An arginine projects from a helix on the target, an antibiotic biosynthesis monooxygenase from Hyphomicrobiales, among leucines and near an exposed β-strand. The binder directed at this site is a 125-residue nanobody. All structures and binding effects described here are computed estimates that experiments would have to confirm.

Target sequence: MPKFANVVTIEVAPGRRDQVVALLAAHKARLKSEPGTLQFEVLLPKDDDTKVLSFEMYRDAAAFEVHLNGASLAQLREETAGMVMKLHGVHCAVVD

Starting nanobody: QVQLVESGGGLVQAGGSLRLACIASGRTFSINVMAWFRQAPGKEREFVAAINDSGSRTYYGESVKGRFTISRDNAKNTVYLQMNRLKPEDTAVYFCAASIWDDFGAGRPNVYDFWGQGTQVTVSS

Structure prediction before any mutation:
């Protein structure tokens, strides 16, 4: 099955980027218990302090679905309430 | 932070059509996915349709596929549900929902952050 990548742009509320980054780091640590989640990186755009990005790699699309239903993401949604203005993911195939 | 108000419900004969609208207000730039759910008396809330922020992807419940069409006008912050060939089984309260998150898993009610109060649709035989 082909790997599934998701490149996420998170628009953060003013003054909340550091908190969102900390919560994403905690989320990343919890993902060690999701074996189909192969990589999760938190990225800061160098010239835009209103955003945080994540680069996410999954074994396949089914593993991404497991992540979407997972307890760690549910916790992240609750923890970031009021801090995230909009989240948009670009679903990508991996070019070998 | 986002308010959703549905309109366009009412009484219609079987085989007829209705068009529902849901107008979003407040922090509407945050909205990614908009959707319709419905709930008939004594039944659980059922997914009807969803549409992503650009309108490039749409999703339908099996019971409405081919009869209902979701569309969106982002300039008016409005989502529409065109309901054709209505059946008595379509009788329900129809709820508008919105999420700030990705449209993957759009048929699941727990991914929606904001809900309208609902509009009644009654289809007589």
């Amino acid at each position: 099955m082909p790997k599934f990548a998701n490149v996420v742009t998170i628009e953060v509320a003013p003054g909340r980027r550091d908190q969102v980054v900390a919560l994403l780091a905690a989320h990343k640590a919890r993902l060690k218990s999701e074996p189909g989640t192969l990589q999760f990186e938190v990225l800061l755009p160098k010239d835009d302090d209103t955003k945080v990005l994540s680069f996410e790699m999954y074994r396949d699309a089914a593993a991404f679905e497991v992540h979407l239903n997972g307890a760690s993401l549910a916790q992240l949604r609750e923890e970031t309430a009021g801090m995230v203005m909009k989240l948009h993911g670009v679903h990508c195939a991996v070019v070998d | 932070q986002v308010q959703l108000v549905e309109s366009g419900g009412g009484l219609v004969q079987a085989g007829g059509s209705l068009r529902l609208a849901c107008i979003a207000s407040g922090r509407t730039f945050s909205i990614n996915v908009m959707a319709w759910f419905r709930q008939a008396p004594g039944k659980e809330r059922e997914f009807v349709a969803a549409i992503n922020d650009s309108g490039s992807r749409t999703y339908y419940g099996e019971s409405v596929k081919g009869r209902f069409t979701i569309s969106r006008d982002n300039a008016k912050n409005t989502v529409y549900l065109q309901m054709n060939r209505l059946k008595p089984e379509d009788t329900a309260v129809y709820f508008c929902a919105a999420s700030i998150w990705d449209d993957f898993g759009a048929g699941r009610p727990n991914v929606y952050d904001f809900w309208g109060q609902g509009t009644q649709v009654t289809v007589s035989s």

Numbering runs sequentially along each chain and follows no antibody scheme. The arginine is target R77, which initially meets W101, V111 and D113 of the binder's CDR3 loop. CDR1 and CDR3 both contact the target strand from M85 to G89. Every mutation is in the binder, and each candidate is compared with the parent sequence, the best design up to that point.

## Candidate 1

S30G+F104D leaves predicted binding essentially unchanged. In CDR1, glycine gives up the serine's hydrogen bond to the target M85 backbone. In CDR3, aspartate packs against target F64 and L68 as phenylalanine did, and hydrogen-bonds to H91 instead of packing against it. Binder D113 loses its salt bridge to R77. These changes may offset one another, and the parent sequence stays.

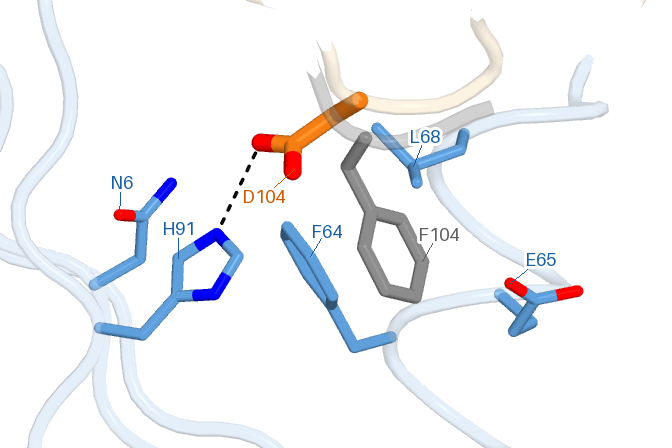
F104D near target F64, L68 and H91, with the old side chain gray, the new one orange and target residues blue. In every panel, a dashed line is a polar contact in that particular model; the text counts only contacts that most of the models share.

## Candidate 2

R27H+F104K is a poorer predicted binder and cannot be placed reliably on the target. In the parent sequence, R27 of CDR1 rests on target M85, and F104 on F64, L68 and H91. A positive charge may suit that largely nonpolar patch badly, but either mutation could be responsible.

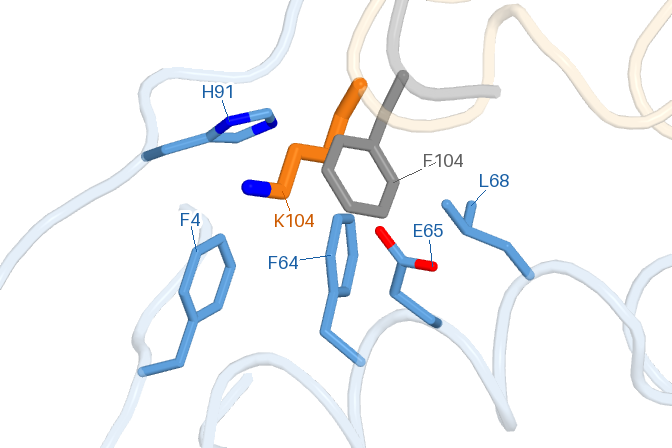
F104K with target F64, E65, L68 and H91.

## Candidate 3

D102N brings a predicted gain and becomes the parent sequence. The neutral amide in CDR3 keeps the hydrogen bond to the target G89 backbone, adds a backbone-to-backbone bond with L87, and both packs against and hydrogen-bonds to H88. Binder D103 gains a bond to target N6, while F104 loses its packing on F64 and L68. Removing the charge plausibly lets the loop lie closer along the strand.

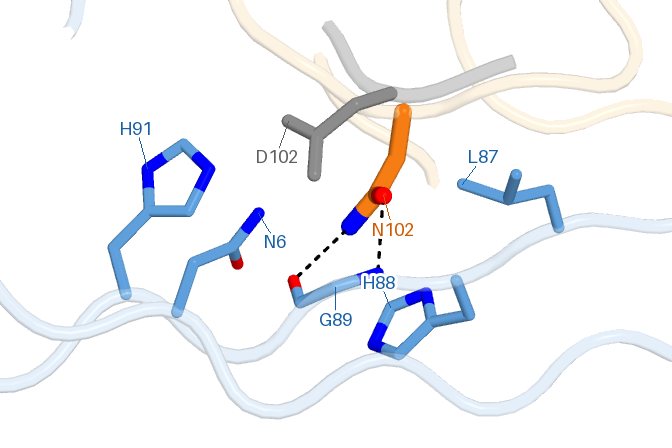
D102N beside target L87, H88 and G89.

## Candidate 4

N102K causes a large predicted loss, with no dependable binding arrangement. Lysine is long and charged, and probably cannot reproduce the compact asparagine's fit against target L87, H88 and G89.

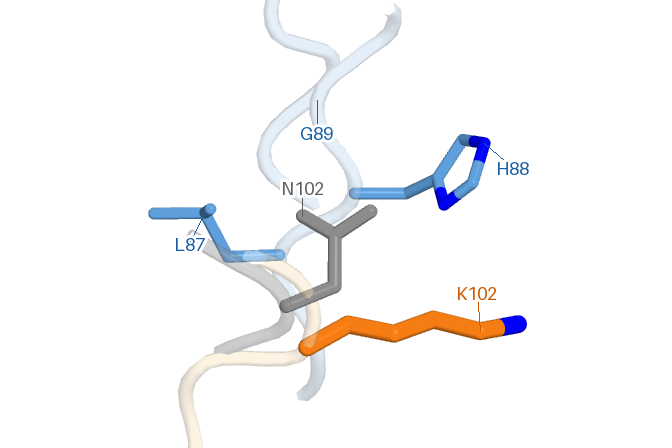
N102K with target L87, H88 and G89.

## Candidate 5

D103R is a much poorer predicted binder, and its position on the target is uncertain. The aspartate it replaces hydrogen-bonds to target N6. Arginine is larger, oppositely charged and unable to accept such a bond with its side chain, any of which could matter.

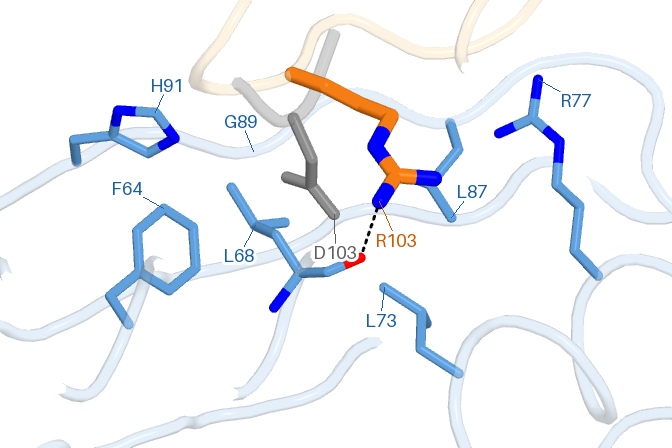
D103R among target F64, L68, L87 and H91.

## Candidate 6

S30Q+R108K is a better predicted binder, and both mutations are carried forward. Glutamine preserves the hydrogen bond to the target M85 backbone, whereas lysine in CDR3 only grazes N69, to which arginine was bonded. Binder R27 also loses its packing on M85. The contacts do not explain the gain, and neither mutation can be credited alone.

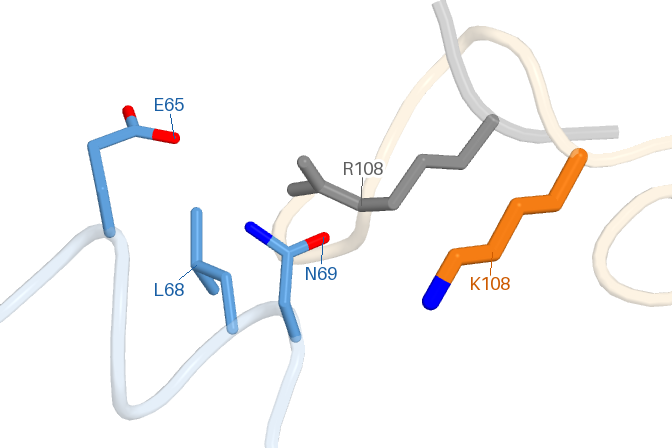
R108K near target E65, L68 and N69.

## Candidate 7

I31Q gives a predicted loss. The CDR1 isoleucine hardly reaches target K86, while glutamine packs against H88. However, binder F29, Q30 and N32 lose their hydrogen bonds to K86, M85 and L87, respectively. The new contact appears to come at the cost of CDR1's alignment with the strand.

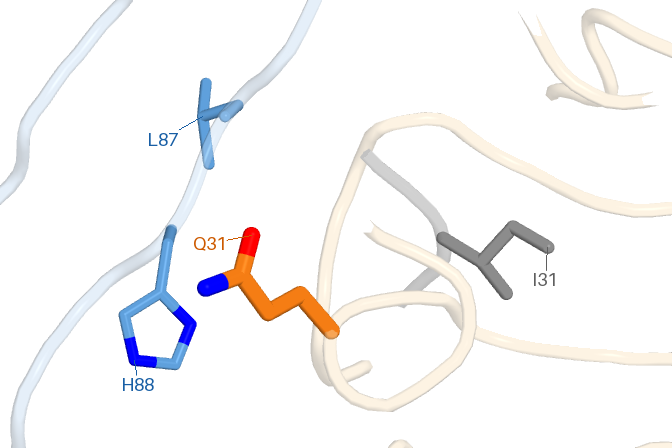
I31Q near target L87 and H88, with the old binder laid onto the new pose.

## Candidate 8

With I100V, predicted binding is about level, so isoleucine is retained. Valine keeps the CDR3 backbone bond to target L87 and packs against M85 and K86 instead of V84. Binder D103 trades its bond to N6 for packing on H91, and N32 loses a bond to H88. Either branched side chain seems to fit.

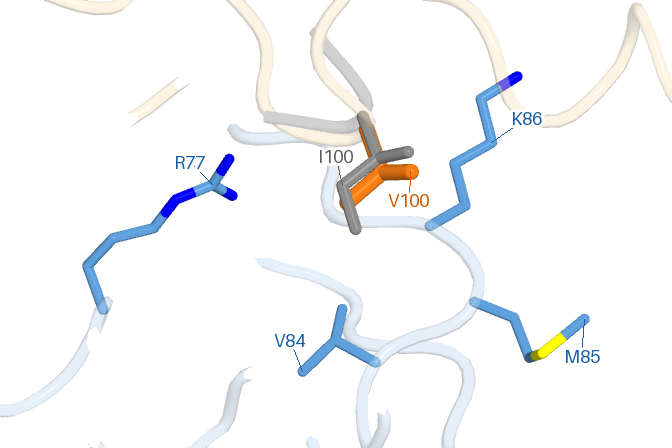
I100V with target V84, M85 and K86.

## Candidate 9

F104I yields a predicted gain and enters the parent sequence. By now the phenylalanine only brushes target L68, and isoleucine sits just as lightly against L68 and R77. Binder N102 loses its hydrogen bond to H88. No strong new contact accounts for the result, although a smaller side chain may be easier to accommodate.

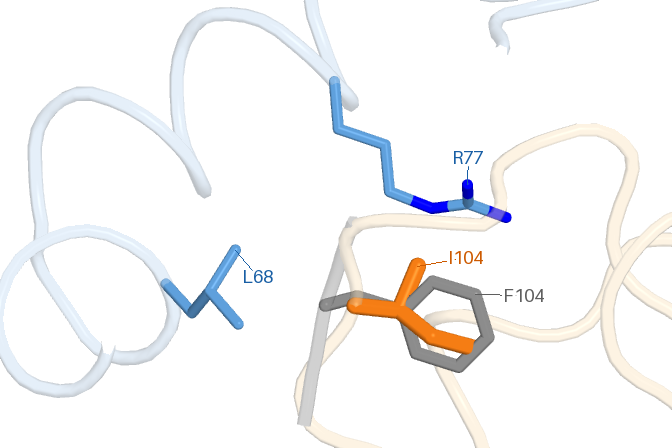
F104I near target L68 and R77.

## Candidate 10

G105A is a better predicted binder and is also kept. Both residues make only marginal contact with target L68 and N69. Alanine restricts the backbone more than glycine does, so the benefit may come from a steadier CDR3.

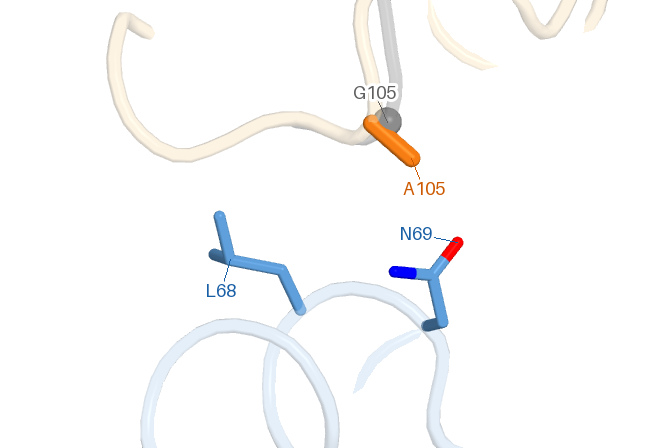
G105A beside target L68 and N69.

## Candidate 11

Q30L+D103Y produces a large predicted loss and no trustworthy model of the complex. In the parent sequence, Q30 bonds to the target M85 backbone, while D103 bonds to N6 and H91 and packs against F64. Both polar residues give way to more hydrophobic ones, and their effects cannot be separated.

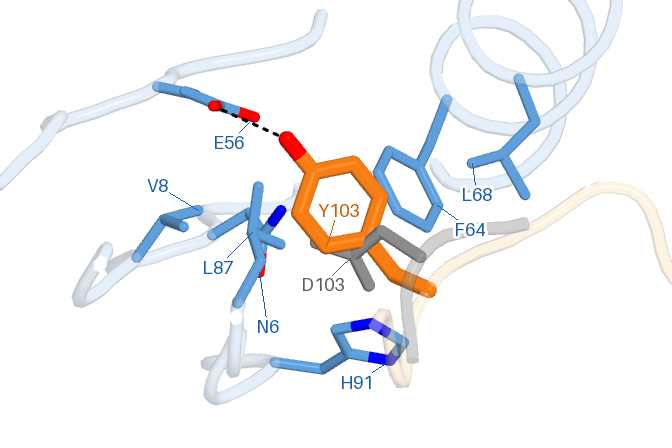
D103Y among target N6, F64, L68 and H91.

## Candidate 12

W101M is a far poorer predicted binder. Tryptophan packs against target L73, L76, R77 and L87, whereas methionine reaches only L87, and binder S99 loses a hydrogen bond to R77. The broad ring evidently spans the space between helix and strand in a way that a thin, flexible chain cannot.

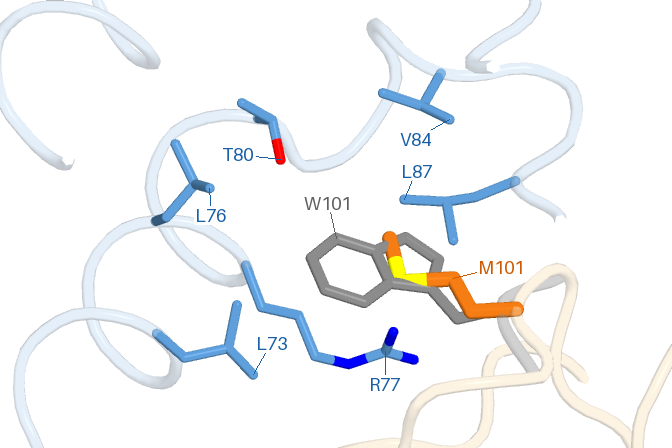
W101M with target L73, L76, R77 and L87.

## Candidate 13

A large predicted loss follows I100W. Tryptophan keeps the backbone bond to target L87 and the packing on V84, and even adds M85, so the contacts offer no explanation. Since valine is tolerated here, excess bulk is a plausible cause.

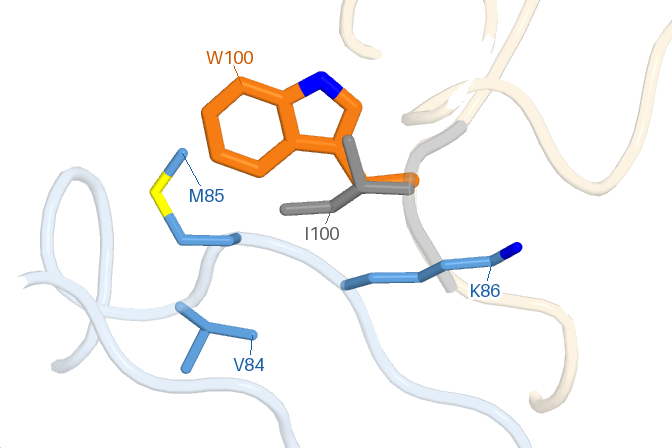
I100W beside target V84, M85 and K86.

## Candidate 14

V111I is a poorer predicted binder. Both CDR3 residues pack against target R77 and bond to it through their backbone, and D53 in the binder's CDR2 gains a bond to H88. The contacts leave the loss unexplained, though the extra carbon may crowd the arginine.

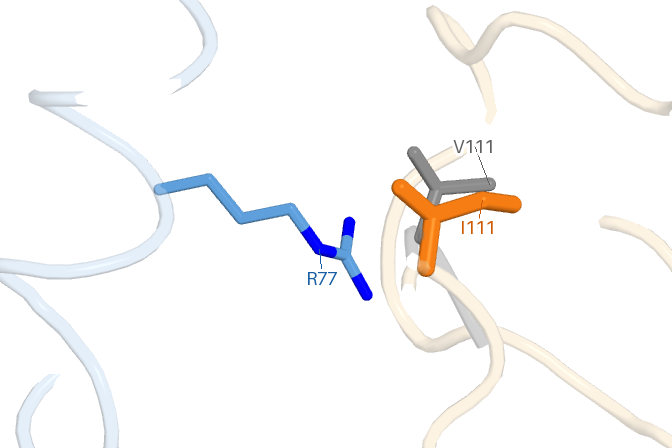
V111I next to target R77.

## Candidate 15

S99Y results in a large predicted loss. Tyrosine packs against target R77 in place of the CDR3 serine's hydrogen bond. Binder N102 regains its bond to H88 and D103 packs against L68, but the bonds from N32 to H88 and from D103 to N6 disappear. The ring seems to disturb the interface well beyond its own position.

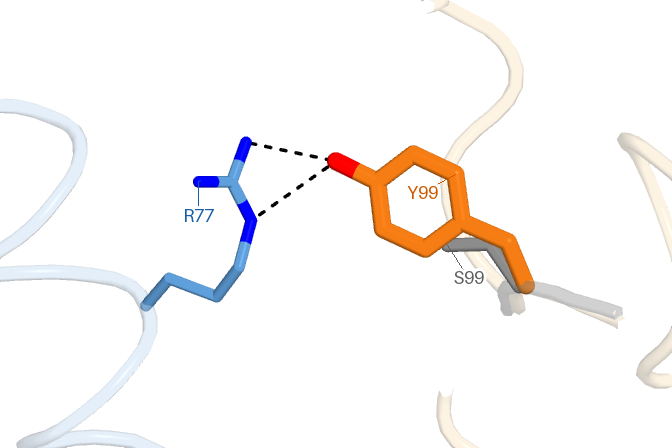
S99Y next to target R77.

## Candidate 16

D53W is a much poorer predicted binder, for which no reliable placement emerges. The aspartate, which forms a salt bridge with target K86 in the starting design, now merely skims H88. So light a contact explains little, but tryptophan may be too large for this edge of the interface.

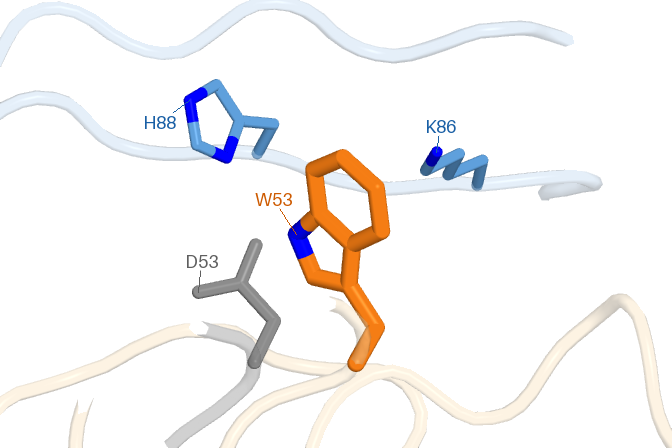
D53W near target K86 and H88.

## Candidate 17

I104W leads to a large predicted loss. Tryptophan retains only the faint contact with target L68, and the bond from binder S99 to R77 is lost. Together with the gain from F104I, this suggests that a large ring is a burden in the current loop.

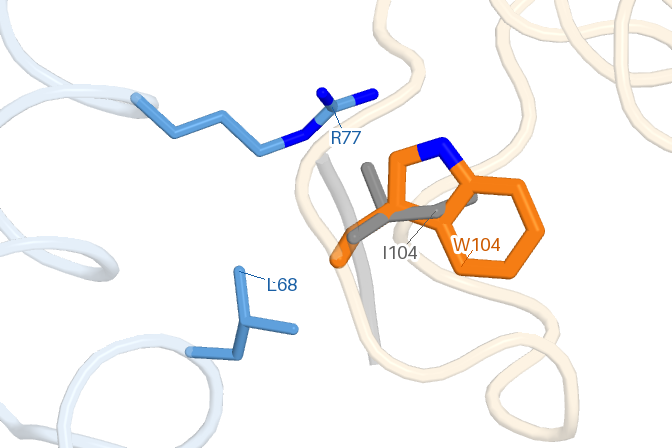
I104W near target L68 and R77.

## Candidate 18

K108Y+D113N makes no clear difference to predicted binding and is not adopted. Tyrosine, like lysine, scarcely contacts target N69. Asparagine gives up the salt bridge to R77, and binder S99 and V111 lose their bonds to that arginine too. The contacts do not show why these losses are tolerated.

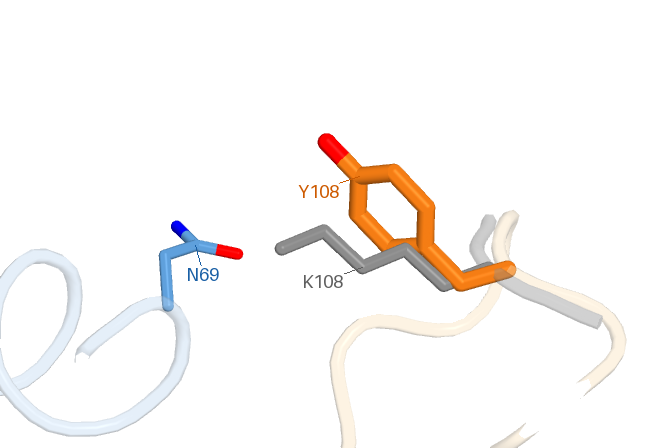
K108Y near target N69.

## Candidate 19

D113Y carries a large predicted loss, leaving the binder without a credible position on the target. It removes the salt bridge to target R77, but so does the preceding candidate at no evident cost. The tyrosine's bulk may therefore matter more than the missing charge, although K108Y could have masked a penalty.

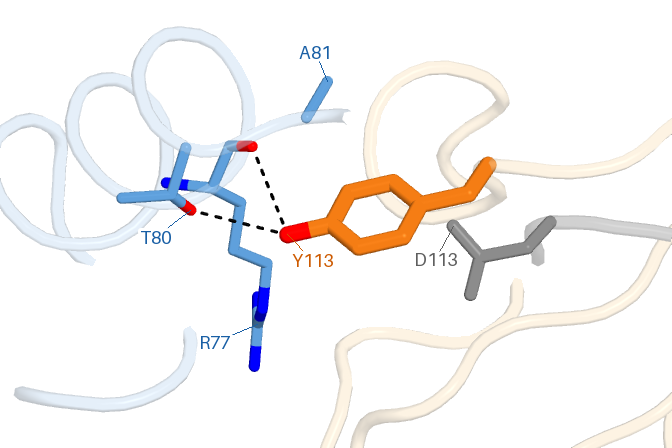
D113Y with target R77, T80 and A81.

## The resulting design

The best design overall is candidate 10, which carries S30Q+D102N+F104I+G105A+R108K. It is a far better predicted binder than the starting nanobody, and its interface is modelled with moderate confidence.

Final nanobody: QVQLVESGGGLVQAGGSLRLACIASGRTFQINVMAWFRQAPGKEREFVAAINDSGSRTYYGESVKGRFTISRDNAKNTVYLQMNRLKPEDTAVYFCAASIWNDIAAGKPNVYDFWGQGTQVTVSS

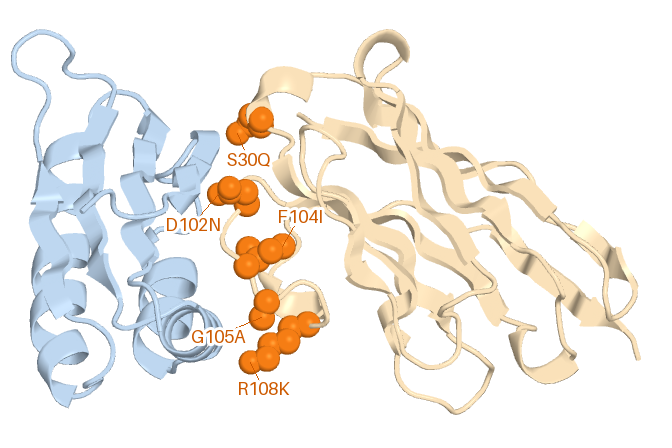
The whole final complex, with the target pale blue, the binder pale orange and side chains that differ from the start shown as orange spheres.

The predictions favor a binder that follows the target strand from M85 to G89 with hydrogen bonds, supplied by binder F29, Q30, N32, I100 and N102. Position 100 suits a branched aliphatic residue, position 102 a neutral amide, and position 103 an aspartate that reaches target N6 and H91. Tryptophan at binder position 101 provides the main hydrophobic contact, against target L73, L76, R77 and L87.

Around target R77, the preference is for compact partners: binder S99, V111 and D113, though the salt bridge itself may be dispensable. Near target L68, isoleucine at binder position 104 and alanine at 105 are favored despite their light contact. The predictions argue against large aromatic residues at binder positions 53, 99, 100, 104 and 113, long positive side chains at 102 and 103, and changes that pull CDR1 away from the strand.